This site on 6,7-dimethyl-8-ribityllumazine synthase asks a binder to cover exposed aromatic rings while accommodating the glutamates scattered around them, on a surface made mostly of helices with loops at the edge. All structures and binding effects here are computed, not measured, and may be mistaken.

Target sequence: MRQIQGVIDGRGLKVCLVASRFNETIVKQLVEGASRGFRQHGVSDEDTELIWVPGAFEIATAVSARLERGGVNALVALGAVIRGETPHFEYVAQGVASGLAELGVRHQVAIGFGVLTVNTVEQAAERAGGKLGNKGLEAACAALELASVLRSIREGSCEALTEPGRGMAIFDRPRNSR

Starting binder, a 66-residue minibinder: SKEEEIKLLFELSKLFDKSAEIFGKILKSMKDKKERKEFKAKVDEFLKAFHEFHMSFFRYVFFDNN

Modelled complex:
């Protein structure tokens, strides 16, 4: 079976973080994780843009407006939506996820999803650099990998290479390559 | 203009968040569990309708209105 697999490689990419100020203490940790993920994989600070928005749903609106301007290879959505007394958190989480999915399809762009949807602040902290890792870091790495996959799909019109050492990812490689 | 539509989307999002905050405070103030559950059902219906409108306008701005 022929395979296309991405790599987590940010060299030469322009990236944008869009972060919600709601639950800002948690979201700052997600931003730290995402920024670190980008730096660790070769994205320069001058090619990294950070946009703050008031709440989680505004992430989708800001991403859409930013994509219409162009000049971005990958984006990461960062937010924390914590259950309250109403179903508000479920609708906000659903809205931002749906909006970002539609934008990713329409613009054919990698959008990493680092929006936490949890029942407690403690659960959010565990996933924002605590014992369960950092979802911001994970989302940034996923965005870089997806950007690589999308590039390989587009360049597949340039013929897939079957010879090792030609400078392109070999689509016959096993999964879990890094 | 697209710029004005984006501004209205931000205002709708703020209104949604503020409404949910106020409704949450109202629910917390209610002592009777049965009355709270009944009022919560009305809050849930309102928020669902608001969300559906909000998503419809978002799609109008970014996907349907070319």

Two binder helices lie across the site. The first faces the target's Glu58 and His88, while the second runs from its Pro87 past Tyr91 and Phe57 to Arg106. Each mutant is made from, and compared with, the best design so far, the baseline.

If serine 13 to alanine and aspartate 17 to asparagine are built into the binder, predicted affinity stays about the same. Ala13 still rests against the target's Glu58 but loses serine's hydrogen bond. Asn17 keeps the hydrogen bond to target His88 and removes a negative charge near Glu58. Loss and relief may cancel, and neither substitution is kept.

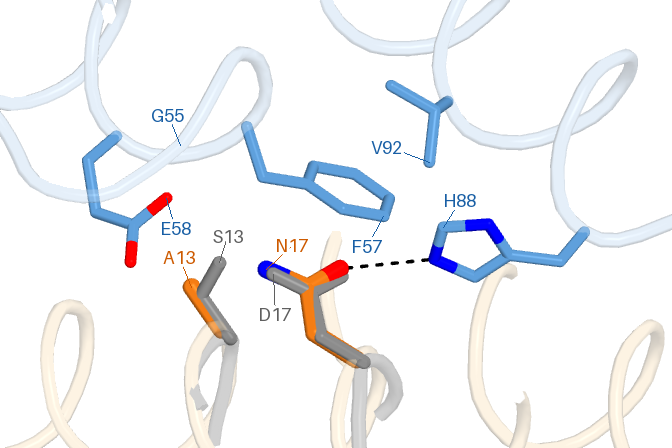
Serine 13 to alanine and aspartate 17 to asparagine near target Glu58 and His88, with old side chains gray, new ones orange and target residues blue. The close-ups each come from a single predicted structure, whose polar contacts are dashed; the text goes by what most predictions agree on, which may be fewer bonds.

Against the baseline, lysine 14 to glutamate with aspartate 17 to asparagine leaves computed affinity essentially level. Either residue at 14 only grazes the target's Glu58, and Asn17 again bonds to His88. The pair may simply relocate a negative charge.

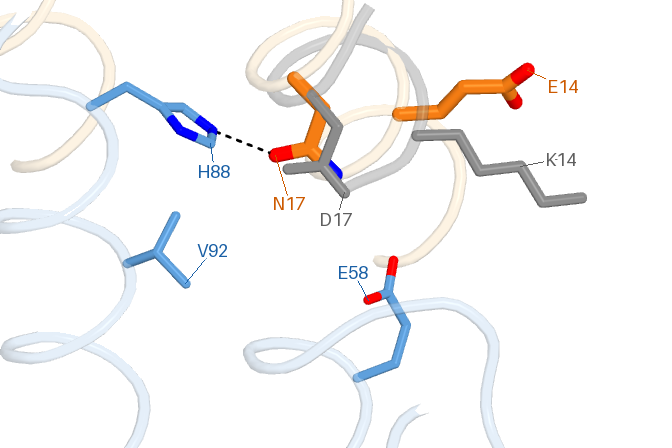
Lysine 14 to glutamate and aspartate 17 to asparagine, with target Glu58 and His88.

Phenylalanine 16 to serine with leucine 27 to lysine greatly weakens predicted binding, and the mutant cannot be placed reliably. Phe16 normally lies against the target's His88, Tyr91 and Val92, a patch serine is presumably too small to cover. Leu27 is peripheral, though its share is not separated out.

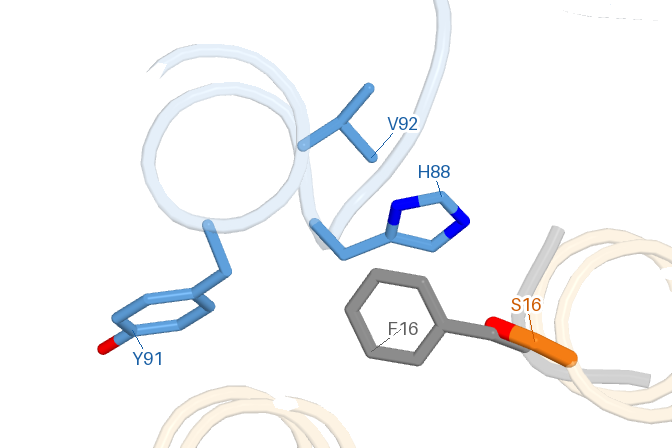
Phenylalanine 16 to serine, with target His88, Tyr91 and Val92.

The complex bearing isoleucine 6 to tryptophan and lysine 40 to arginine is expected to be about as tight as the baseline. Trp6 reaches the target's Thr61 and Ala65, and Arg40 gains a salt bridge and a backbone hydrogen bond with Glu85. Binder Leu9 and Phe10 leave target Thr61, however, which may offset those gains.

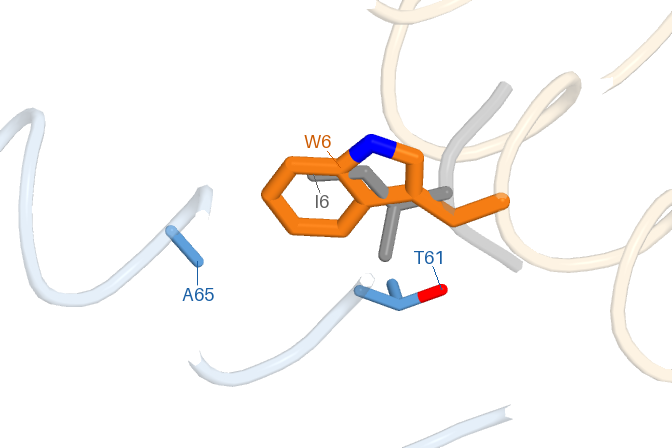
Isoleucine 6 to tryptophan, with target Thr61 and Ala65.

The mutant with leucine 47 to alanine and phenylalanine 63 to methionine is predicted to bind far worse, with no dependable binding geometry. In the baseline, Leu47 covers the target's Thr86, Pro87 and Tyr91, and Phe63 covers Glu102, Leu103 and Arg106. Altering hydrophobic packing at both ends of the helix is probably too much.

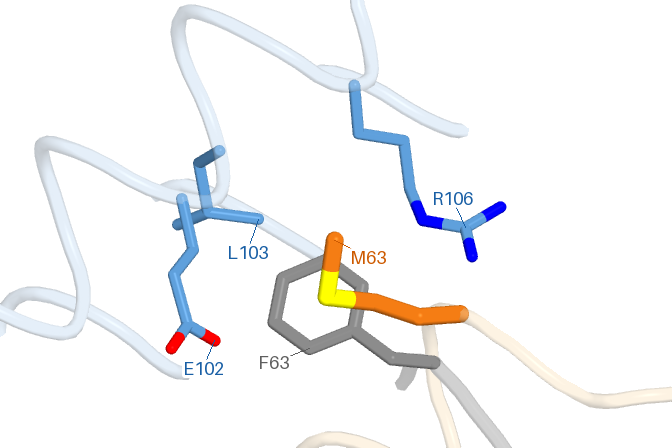
Phenylalanine 63 to methionine, with target Glu102, Leu103 and Arg106.

For aspartate 17 to asparagine with phenylalanine 58 to arginine, the prediction is a large affinity gain. The binder's Phe58 sat against target Phe57, Ala60 and Gly99; arginine instead hydrogen-bonds to Ser98 and the backbone of Gly95, where the lack of a side chain leaves the main chain accessible. Asn17 keeps its bond to target His88. Elsewhere, binder His51 gains a hydrogen bond to target Gln94, and binder Ser13 and Phe16 settle against Phe57. Neither substitution is tested alone, so the credit goes to the pair, which becomes the baseline.

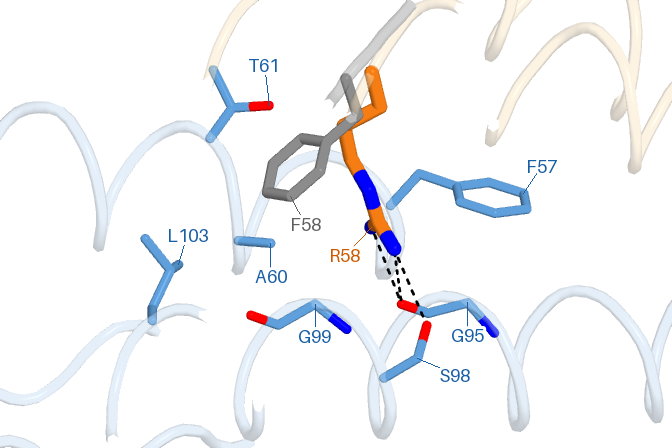
Phenylalanine 58 to arginine, with target Phe57, Gly95, Ser98 and Gly99.

If lysine 40 to leucine is added, the target is expected to find the binder a tighter partner. Leucine, like lysine, only skims the target's loop around Glu85 and Pro87. But binder Asp44 now hydrogen-bonds to target Tyr91 and binder Leu47 reaches His88, suggesting a better-seated helix. Leu40 joins the baseline.

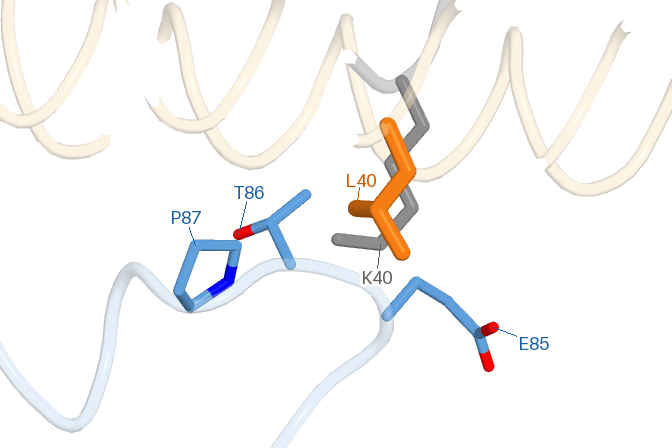
Lysine 40 to leucine, with target Glu85, Thr86 and Pro87.

Relative to this baseline, lysine 48 to arginine with methionine 55 to lysine sharply lowers predicted affinity. Arg48 stays on the target's Tyr91, but Lys55 gives up methionine's contact with Phe57, and the hydrogen bonds from binder Ser13 and His51 disappear. A new salt bridge from binder Arg58 to target Glu102 apparently cannot compensate.

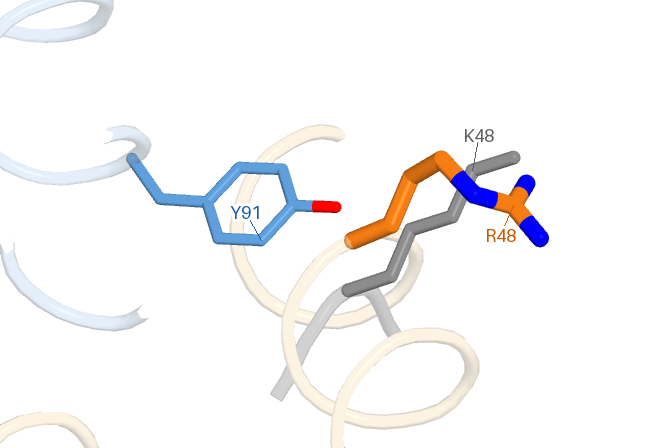
Lysine 48 to arginine, with target Tyr91.

Serine 13 to glutamine with leucine 40 to alanine makes modelled binding much weaker. Gln13 touches the target's Phe57 and Glu58 without serine's hydrogen bond, and Ala40 has no lasting contact. The bond from binder Asp44 to target Tyr91, which arrived with Leu40, also goes. Either substitution could be responsible.

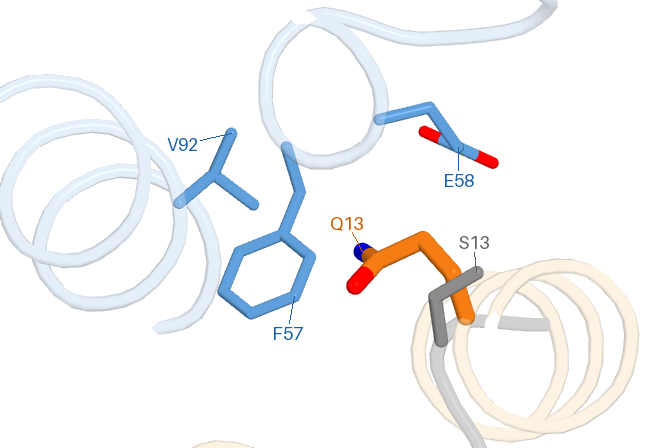
Serine 13 to glutamine, with target Phe57 and Glu58.

With histidine 54 to phenylalanine, the computed complex is far looser. Both rings contact the target's Phe57, but binder Met55 now loses that contact and binder His51 loses its bond to target Gln94. The slightly larger, nonpolar ring seems to unsettle its neighbours.

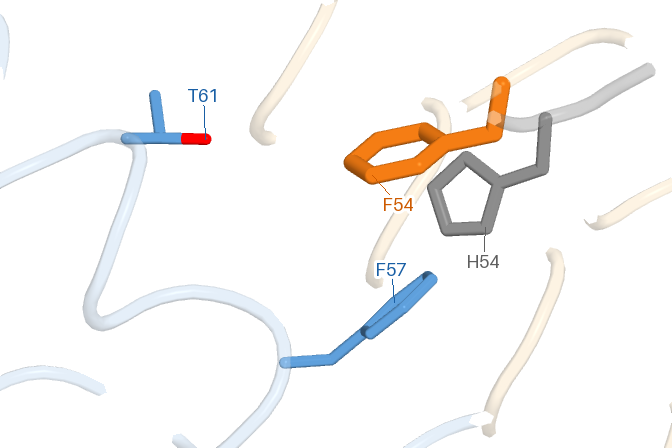
Histidine 54 to phenylalanine, with target Phe57 and Thr61.

The mutant carrying serine 13 to glutamate and phenylalanine 63 to aspartate comes out with much lower predicted affinity. Glu13 replaces a hydrogen bond to the target's Glu58 with a like charge, while Asp63 abandons the packing against Glu102 and Arg106. Both acids plausibly suit this glutamate-rich surface poorly.

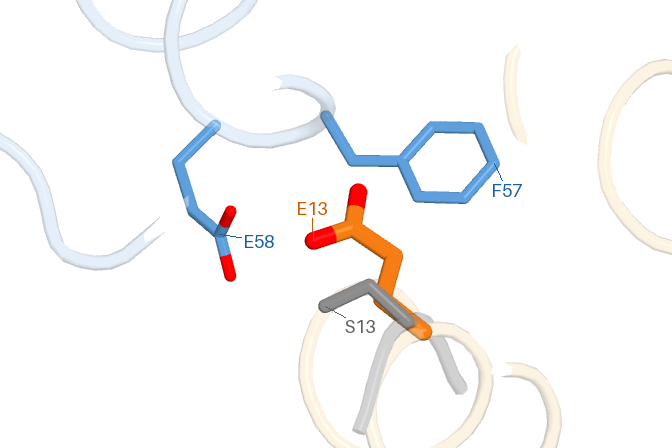
Serine 13 to glutamate, with target Phe57 and Glu58.

For phenylalanine 16 to methionine with leucine 27 to isoleucine, a large affinity loss is predicted. Met16 still meets the target's Phe57, His88 and Tyr91, and position 27 stays marginal. Binder His51 loses its bond to target Gln94, but the contacts otherwise explain little; a flat ring may fit among these aromatics better than a flexible chain.

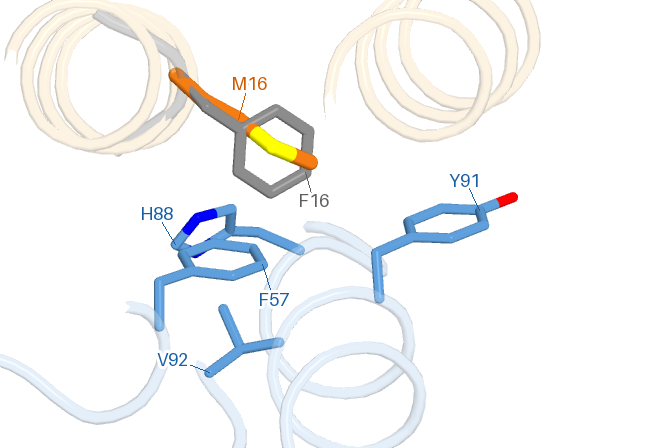
Phenylalanine 16 to methionine, with target Phe57, His88 and Tyr91.

If lysine 48 to arginine and arginine 58 to valine are introduced, the binder is expected to be a far looser partner. Arg48 again preserves contact with the target's Tyr91. Valine, short and nonpolar, loses the hydrogen bonds to Gly95 and Ser98 and finds nothing instead. That is a plausible cause, although Arg48 is never tested alone.

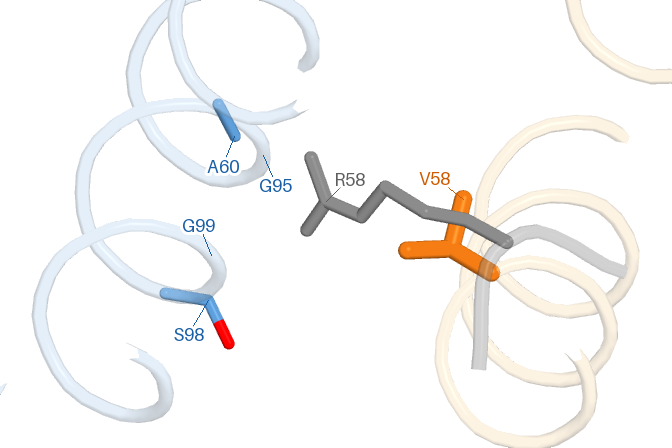
Arginine 58 to valine, with target Gly95 and Ser98.

Compared with the baseline, histidine 51 to glutamine lowers computed affinity steeply. Glutamine stays on the target's Tyr91 and adds contact with Phe57, but its hydrogen bond goes to the Tyr91 backbone instead of Gln94. A polar side chain alone is apparently insufficient here.

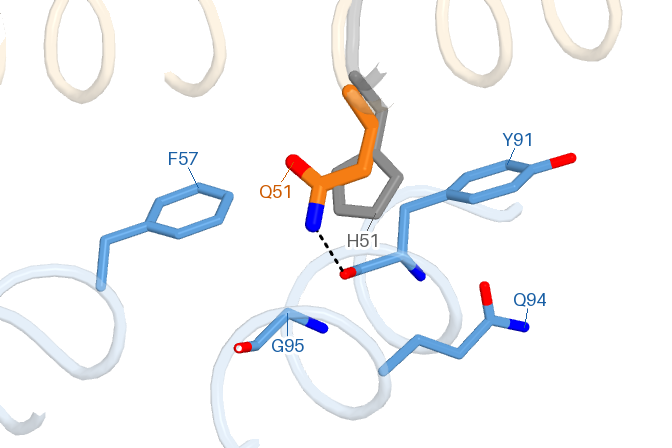
Histidine 51 to glutamine, with target Phe57, Tyr91 and Gln94.

Asparagine 17 to histidine with histidine 51 to tryptophan strongly weakens predicted binding. His17 trades the bond to target His88 for one to Glu58. Trp51 spreads over the target's Phe57, Tyr91 and Gln94 but, like glutamine, bonds to the Tyr91 backbone. Broader contact does not seem to replace the original hydrogen bonds.

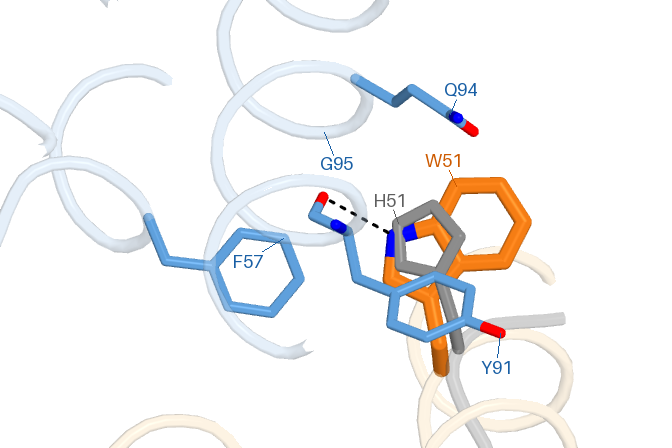
Histidine 51 to tryptophan, with target Phe57, Tyr91 and Gln94.

The complex with methionine 55 to proline is predicted to be much looser, and its arrangement is uncertain. Methionine lies against the target's Phe57; proline lacks both its reach and a backbone NH, so it probably disrupts the helix too.

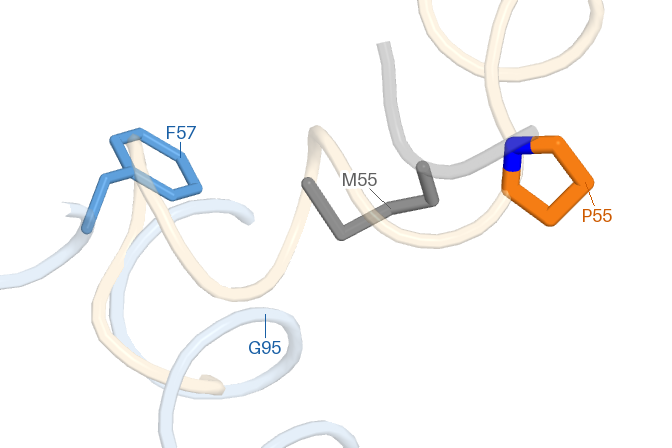
Methionine 55 to proline, laid onto the baseline's pose, with target Phe57 and Gly95.

The mutant with phenylalanine 16 to tyrosine and alanine 20 to valine has far lower modelled affinity and no trustworthy placement. Both original residues sit against the target's His88, and Phe16 also meets Phe57 and Tyr91. There may be no room for an extra hydroxyl, a branched side chain, or both.

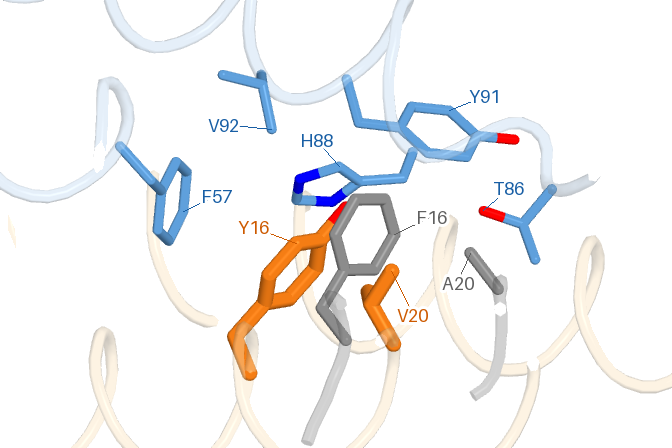
Phenylalanine 16 to tyrosine and alanine 20 to valine, with target Phe57, His88 and Tyr91.

For aspartate 44 to asparagine with phenylalanine 63 to tryptophan, the prediction is a loss of affinity. Asn44 retains the contacts with target Pro87 and Tyr91, while Trp63 adds packing on Leu103 and a hydrogen bond to Glu102. These contacts do not account for the decline.

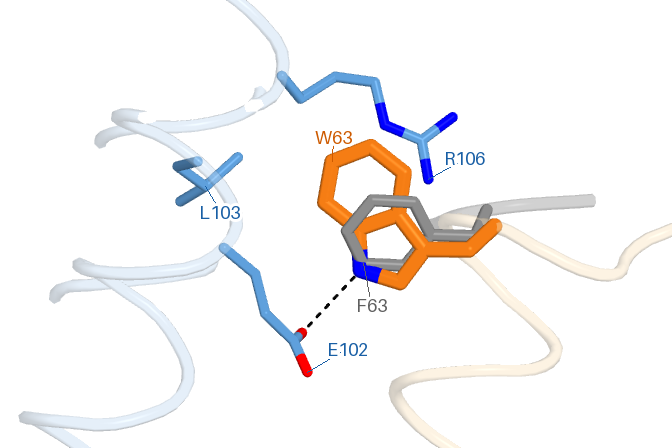
Phenylalanine 63 to tryptophan, with target Glu102, Leu103 and Arg106.

The best design overall carries aspartate 17 to asparagine, lysine 40 to leucine and phenylalanine 58 to arginine. It is predicted to bind far better than the start, with a confidently modelled interface.

Final sequence: SKEEEIKLLFELSKLFNKSAEIFGKILKSMKDKKERKEFLAKVDEFLKAFHEFHMSFRRYVFFDNN

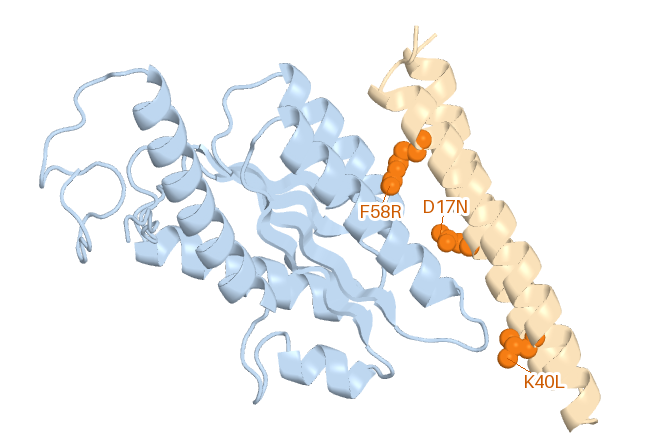
The final complex, target pale blue and binder pale orange, with side chains that differ from the start as orange spheres.

The predictions favor a close-fitting core over the target's Phe57, His88 and Tyr91, supplied by binder Phe16, Leu47, His51, His54 and Met55, with Phe62 and Phe63 covering the Arg106 end. Around it they favor well-placed hydrogen bonds: binder Ser13 to target Glu58, Asn17 to His88, Asp44 to Tyr91, His51 to Gln94, and the long Arg58 to Ser98 and the Gly95 backbone. At binder position 40, leucine is preferred to lysine. The clearest things to avoid, each tested alone, are phenylalanine at 54, glutamine at 51 and proline at 55. Paired substitutions also argue against replacing Phe16 or Phe63, shortening Leu47 or Arg58, and putting an acid at 13. Throughout, the models favor preserving this fit over simply adding contacts.